# Design review: a minibinder for a helix-turn-helix regulator

The target was a helix-turn-helix transcriptional regulator from Lactobacillaceae.

Target sequence: MPNCTSATAQRCPATQLLQAISGKWKAVILYRFTQQSEWHFGALNASISPCPTRMLARQLAALCADGFIQKRILSNQPLATIYRLTARGETLVPVIQAIAATQESELNI

Starting binder, 63 residues: SLIERIRRQNEDQRGAVEEMEKELREIKDPKERERFIELLRLAKAIQALIRRLLRRELREEAQ

Predicted structure:
Amino acid sequence: MPNCTSATAQRCPATQLLQAISGKWKAVILYRFTQQSEWHFGALNASISPCPTRMLARQLAALCADGFIQKRILSNQPLATIYRLTARGETLVPVIQAIAATQESELNI
Amino acid sequence: SLIERIRRQNEDQRGAVEEMEKELREIKDPKERERFIELLRLAKAIQALIRRLLRRELREEAQ
Repeated sequence: MPNCTSATAQRCPATQLLQAISGKWKAVILYRFTQQSEWHFGALNASISPCPTRMLARQLAALCADGFIQKRILSNQPLATIYRLTARGETLVPVIQAIAATQESELNI
Repeated sequence: SLIERIRRQNEDQRGAVEEMEKELREIKDPKERERFIELLRLAKAIQALIRRLLRRELREEAQ
């Protein structure tokens, strides 16, 4: 576990995990991907209401940039976009599922 | 440093949970409220994980 140094902290698996799941919406979005591997943008947005549409787009872009999901544009008029987990994103599925399965009292420190 | 980054993420996660708790008060539709409670529980579980990681790193530094 403490294999991270300051020089390699950005590449440390624990740091990458925290970056991927920290905040209000990233973990929620990844949780939906544990339930369904591909999501049309509109359906995903409806599943995590009341997340604003612009906020969802921003978070998806960040997850794409981090390499956890990938975007595919199916149509431009009307715009139809799907997202799916990458192989790297699939490595987060067991972690997210374990966190989601843990009862609140077991995690209260 | 690693500890400083974890501390920052701990503060960010605490703020996110607080904002979600405030938003929950404004959700009127029972189905949306139930879904949001599910998401809030996930966010709190992540908060607890970050706190545990920070505590462990601080203990190891003191040794």

The target's site combined nonpolar helical residues, including L18, I21, V28 and I99, with loop residues such as G23, K24, W25, S49 and P50. Every structure and effect on binding here was a computational call, not a measurement.

The two-helix starting binder, which had no reliable placement on the target, served as the first working design. Mutations were carried forward only when a candidate improved on the working design.

## 1. R5T and L49D

Binder R5 in helix 1 and L49 in helix 2 had no assignable partners. With R5T and L49D, predicted affinity decreased relative to the working design. The candidate also lacked a clear placement. Aspartate's charge and poor helix propensity may have hurt, but neither mutation was tested alone.

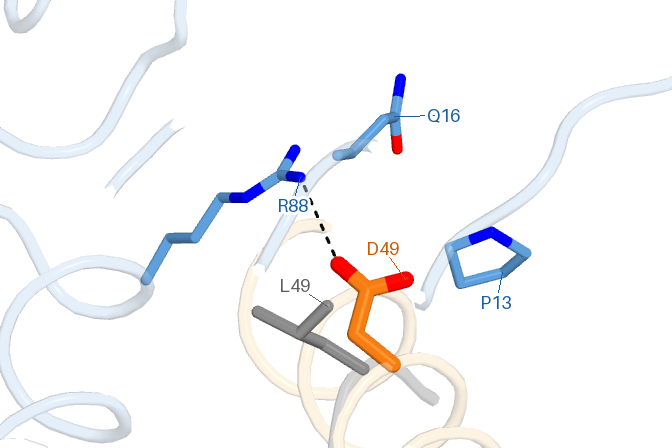
L49D near target P13, Q16 and R88, with the old binder laid onto the new pose, the old side chain gray, the new one orange and target residues blue. These views use one predicted model apiece and draw its polar contacts as dashes; a bond that most other predictions lack is treated as absent in the text.

## 2. R35Q and A48G

Neither R35 nor A48, both in binder helix 2, had known contacts. For the R35Q/A48G variant, the modelled strength of binding persisted. Removing a charge and adding flexibility left the docking unresolved.

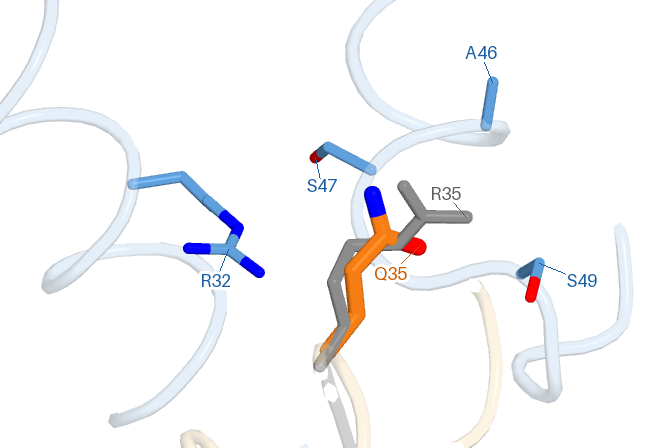
R35Q with target R32, A46, S47 and S49.

## 3. E23Q and A48I

This candidate neutralized binder E23 in helix 1 and enlarged A48 in helix 2, neither with established partners. Against the working design, computed binding was equivalent. No interface emerged to interpret.

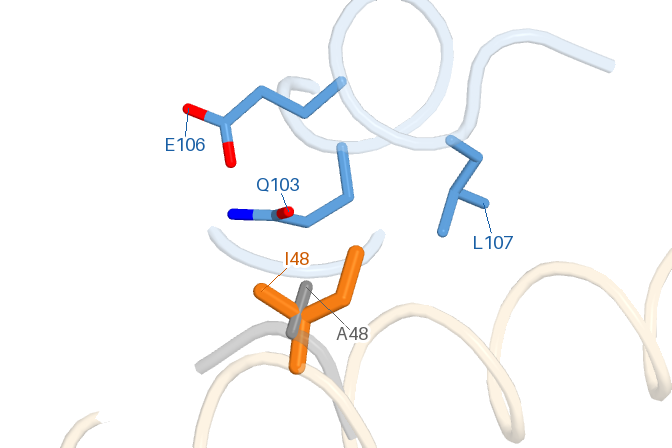
A48I with target Q103, E106 and L107.

## 4. L42A and L53F

Two leucines in binder helix 2, their contacts unknown, became alanine and phenylalanine. Under L42A and L53F, predicted binding was worse. Placement stayed uncertain; lost nonpolar surface or added bulk could have been responsible.

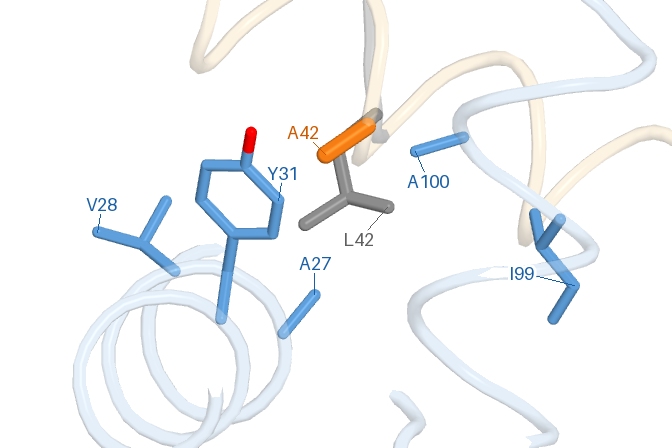
L42A with target A27, V28, Y31, I99 and A100.

## 5. A43E

Binder A43 in helix 2, without a defined partner, became the larger, acidic glutamate. The computational call for A43E was that binding stayed flat. Whether the new charge faced the target remained unclear.

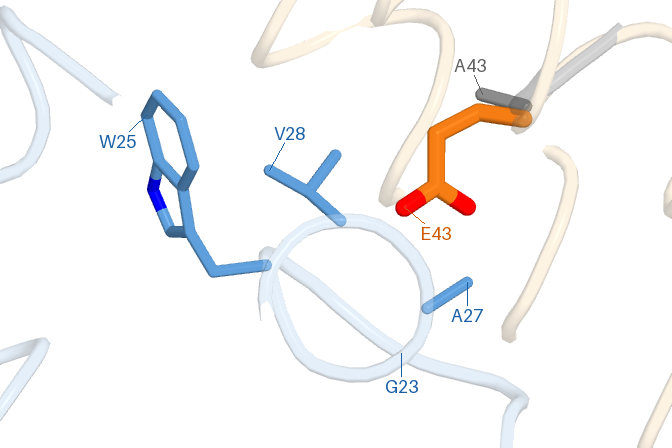
A43E with target G23, W25, A27 and V28.

## 6. L2I

Binder L2, at the start of helix 1, had no dependable contacts. With L2I, expected affinity matched the working design. Moving the side chain's branch point did not settle the binder's position.

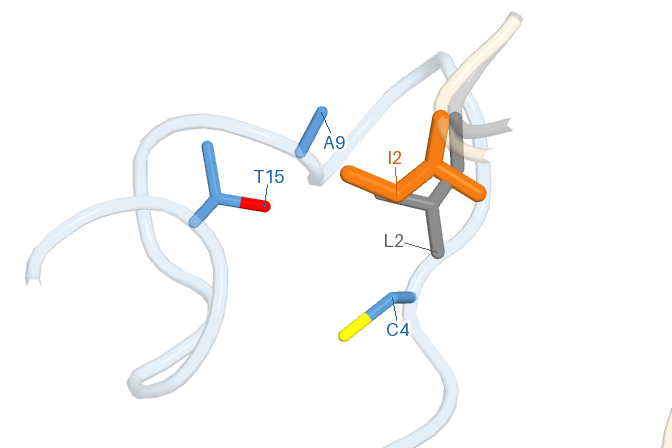
L2I with target C4, A9 and T15.

## 7. E60Q

Binder E60 lay near the end of helix 2, its partners undetermined. For E60Q, the predicted strength of binding held. Removing this charge produced no clear docking.

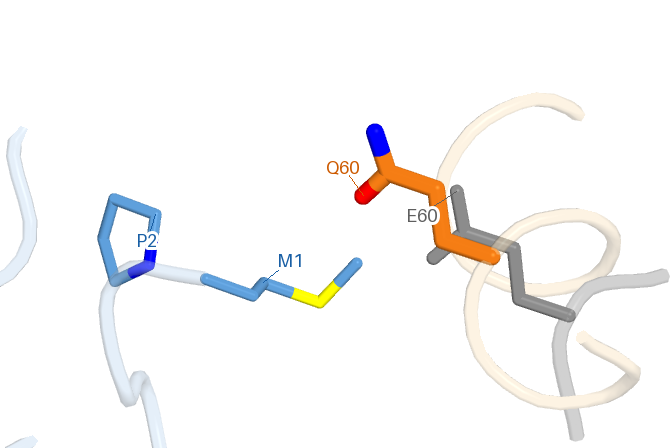
E60Q with target M1 and P2.

## 8. E38Q

Binder E38, early in helix 2, likewise had no assigned contacts. Compared with the working design, E38Q was modelled as weaker. No reliable contacts explained this, though the similar size of glutamine suggested that the negative charge mattered.

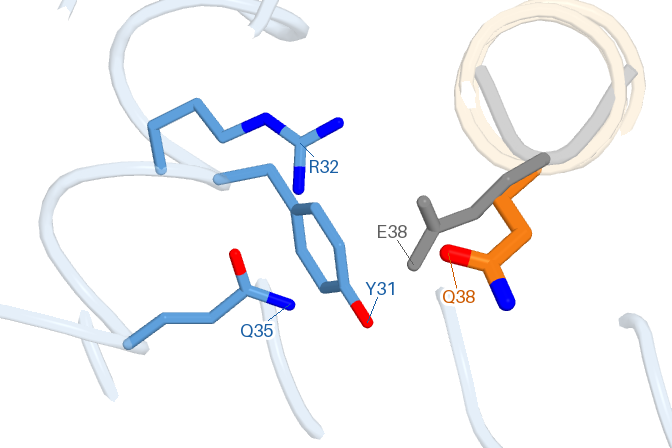
E38Q with target Y31, R32 and Q35.

## 9. E23A and E38R

This candidate shortened binder E23 in helix 1 and reversed the charge of E38 in helix 2, both without known partners. Under these mutations, computed binding was worse. The complex remained unresolved. The loss fitted a preference for an acid at position 38, although E23A could have contributed.

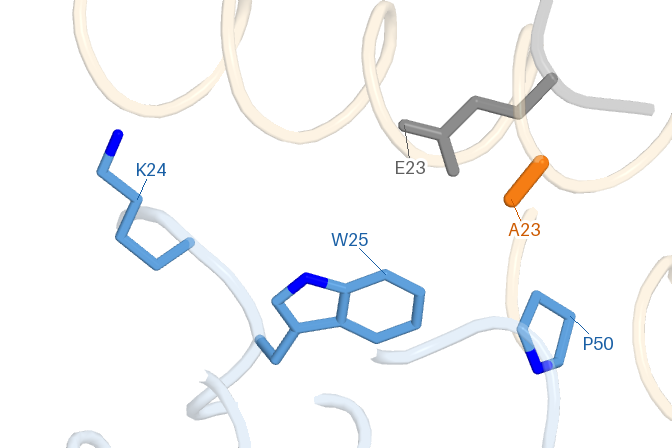
E23A with target K24, W25 and P50.

## 10. V17E and F36I

Binder V17 in helix 1 and F36 in helix 2 had no identifiable contacts. The prediction for V17E with F36I was that binding went down. Without a trustworthy arrangement, a poorly tolerated charge and a lost aromatic ring were both plausible causes.

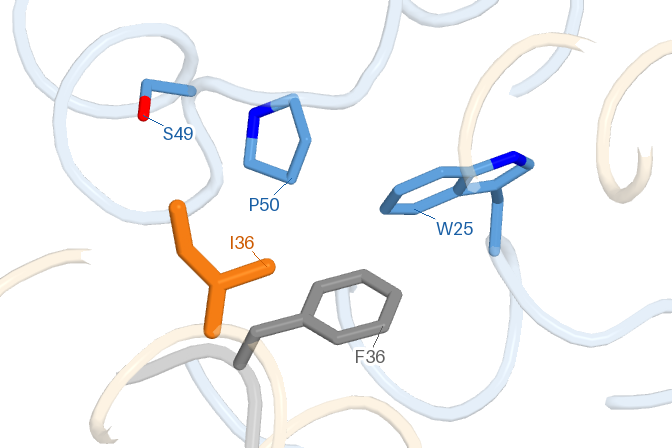
F36I with target W25, S49 and P50.

## 11. Q9L and E60K

Partners were unknown for binder Q9 in helix 1 and E60 in helix 2. With Q9L and E60K, predicted affinity matched the working design. Adding nonpolar surface while reversing a charge left the binder unplaced.

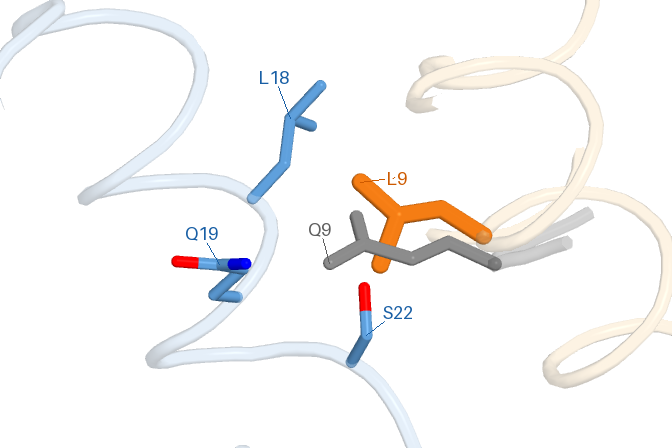
Q9L with target L18, Q19 and S22.

## 12. E19D and L53V

Binder E19 in helix 1 and L53 in helix 2, neither with defined contacts, each lost a carbon. For this variant, the computed strength of binding persisted. Both positions kept their chemical character, and docking stayed ambiguous.

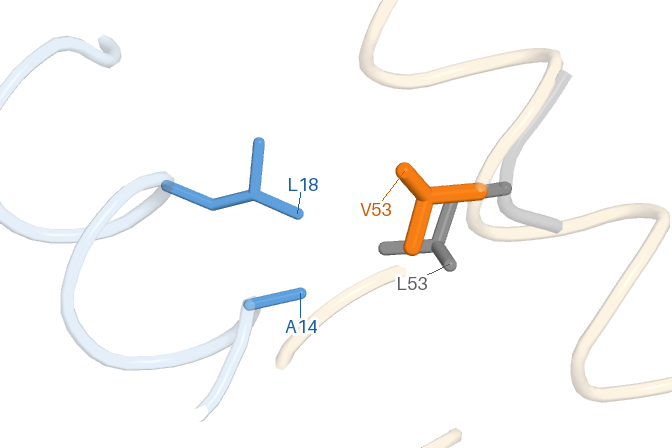
L53V with target A14 and L18.

## 13. L49S and R56E

In binder helix 2, L49 became polar and R56 acidic; neither had established partners. Against the working design, predicted binding was weaker. No contacts could be assigned. Both losing candidates at position 49 suggested a nonpolar preference, but each carried a second mutation.

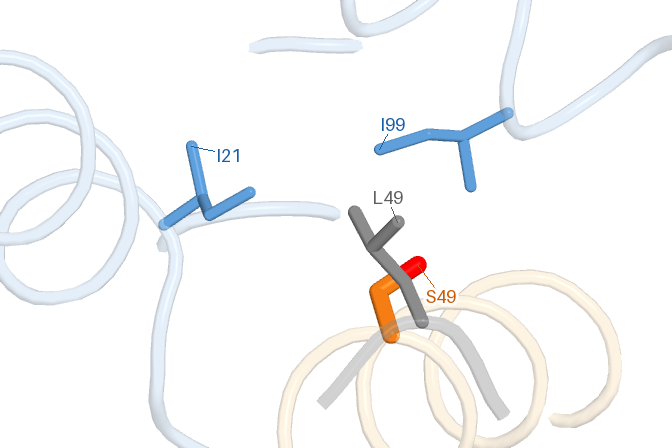
L49S with target I21 and I99.

## 14. Q9L and I46V

Q9L returned in binder helix 1, paired with I46V in helix 2. Neither original residue had reliable contacts. Under this pair, predicted binding was far better, and the candidate became the working design.

The binder now had a defined position, with its L9 resting against target L18 and Q19, and its V46 against target I21. Leucine plausibly covered this largely nonpolar patch better than glutamine, while the smaller valine may have let helix 2 sit closer. Q9L had brought no gain alongside E60K, so I46V may have been necessary, or E60K may have masked a benefit. Neither mutation could take sole credit.

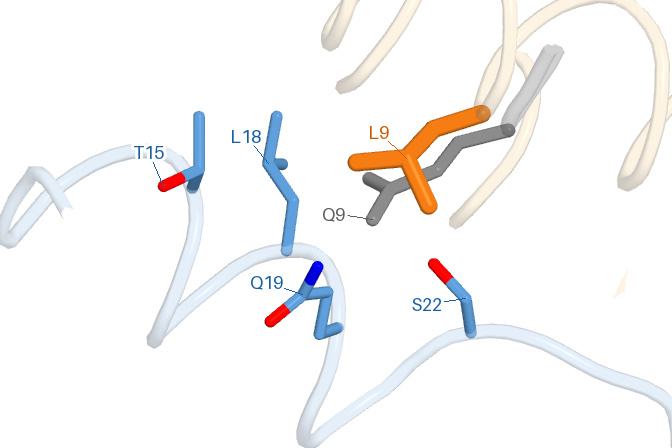
Q9L with target T15, L18, Q19 and S22.

## 15. L2I and A45G

Binder L2 in helix 1 grazed target C12 and T15, while A45 in helix 2 lay against target I99. The computational call for L2I with A45G was that binding went up, and both were kept.

Binder I2 made the same faint contacts, G45 only brushed target I99 and L107, and binder L42 gained packing against target Y31. Removing a methyl group may have let helix 2 settle differently, despite glycine's usual cost to a helix. The earlier neutral result for L2I pointed toward A45G, but came from a binder with no settled placement.

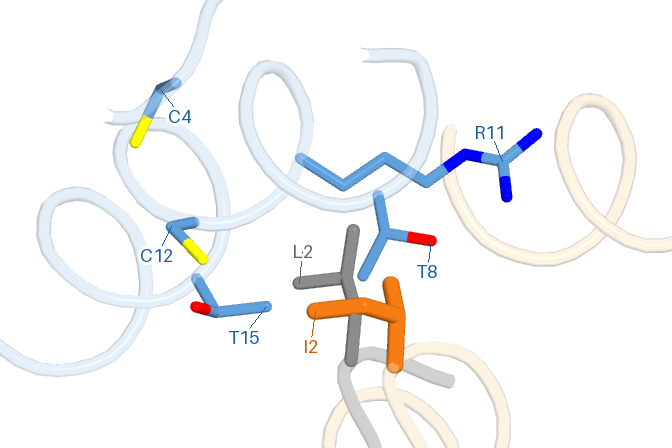
L2I with target C4, T8, R11, C12 and T15.

## 16. I2R and M20D

In binder helix 1, I2 lightly met target C12 and T15, and M20 leaned on target K24. With I2R and M20D, predicted affinity decreased sharply relative to the working design, which was retained.

The binder lost its defined placement. Aspartate might have seemed a partner for lysine, but it probably could not replace methionine's packing and may have destabilized the helix. Arginine could also have disrupted the edge of the interface; the effects were not separated.

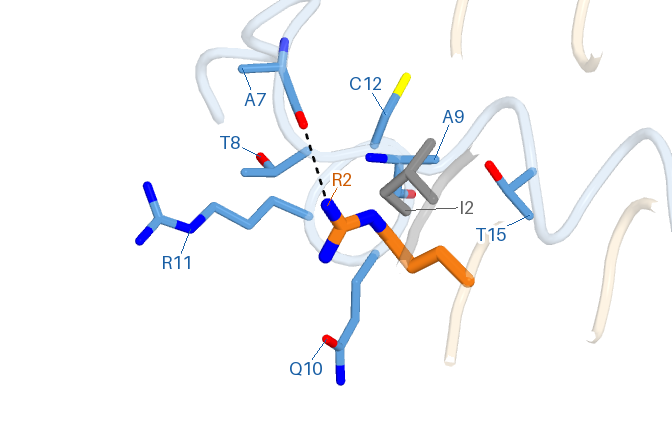
I2R with target Q10, R11, C12 and T15.

## 17. L39F

Binder L39 in helix 2 sat against target W25, V28 and P50. For L39F, the predicted strength of binding grew, and the mutation was kept.

Binder F39 still met target W25 and V28, and reached I48 and S49 in place of P50. Binder E32 gained a hydrogen bond to target S49, and binder R35 gained one to that serine's backbone. The larger aromatic ring probably filled this recess more completely and helped align the neighboring polar groups.

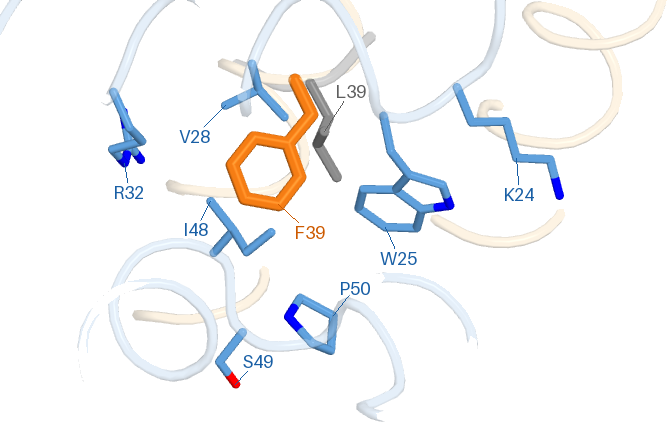
L39F with target W25, V28, I48, S49 and P50.

## The resulting design and the target's preferences

Candidate 17 was the best overall, carrying L2I, Q9L, L39F, A45G and I46V. Its predicted binding was far better than the starting binder's, and its interface was modelled with confidence.

Final sequence: SIIERIRRLNEDQRGAVEEMEKELREIKDPKERERFIEFLRLAKGVQALIRRLLRRELREEAQ

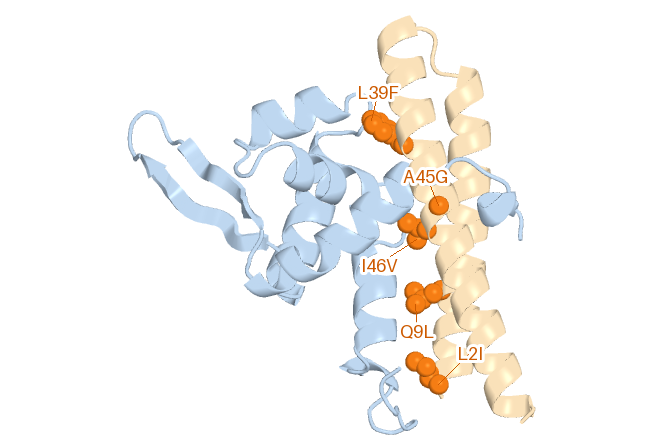
The whole final complex, with the target pale blue, the binder pale orange and side chains that differ from the start as orange spheres.

The predictions favored nonpolar coverage of two patches. At one, binder I6, L9, L49, I50 and L53 gathered around target L18, with binder V46 on target I21. At the other, binder F36 and F39 met target W25, while binder L42 covered target A27, V28, Y31 and A100. Phenylalanine at binder position 39 was the only isolated gain. Leucine at 9 with valine at 46, and isoleucine at 2 with glycine at 45, were favored as pairs.

Polar contacts bordered these patches. Binder E38 formed a salt bridge with target R32, which may explain why both candidates replacing it fared worse. Binder Q13 hydrogen-bonded to the backbone of target G23, and binder E32 and R35 engaged target S49. Binder E19 and E23 paired with target K24, although their importance was not established.

The predictions argued against removing the acid at binder position 38. More tentatively, since the mutations came in pairs, they disfavored polar residues at 49, smaller ones at 36 or 42, and charges at 2 and 20. They favored keeping the nonpolar face intact, with an aromatic ring at 39 and compact residues at 45 and 46.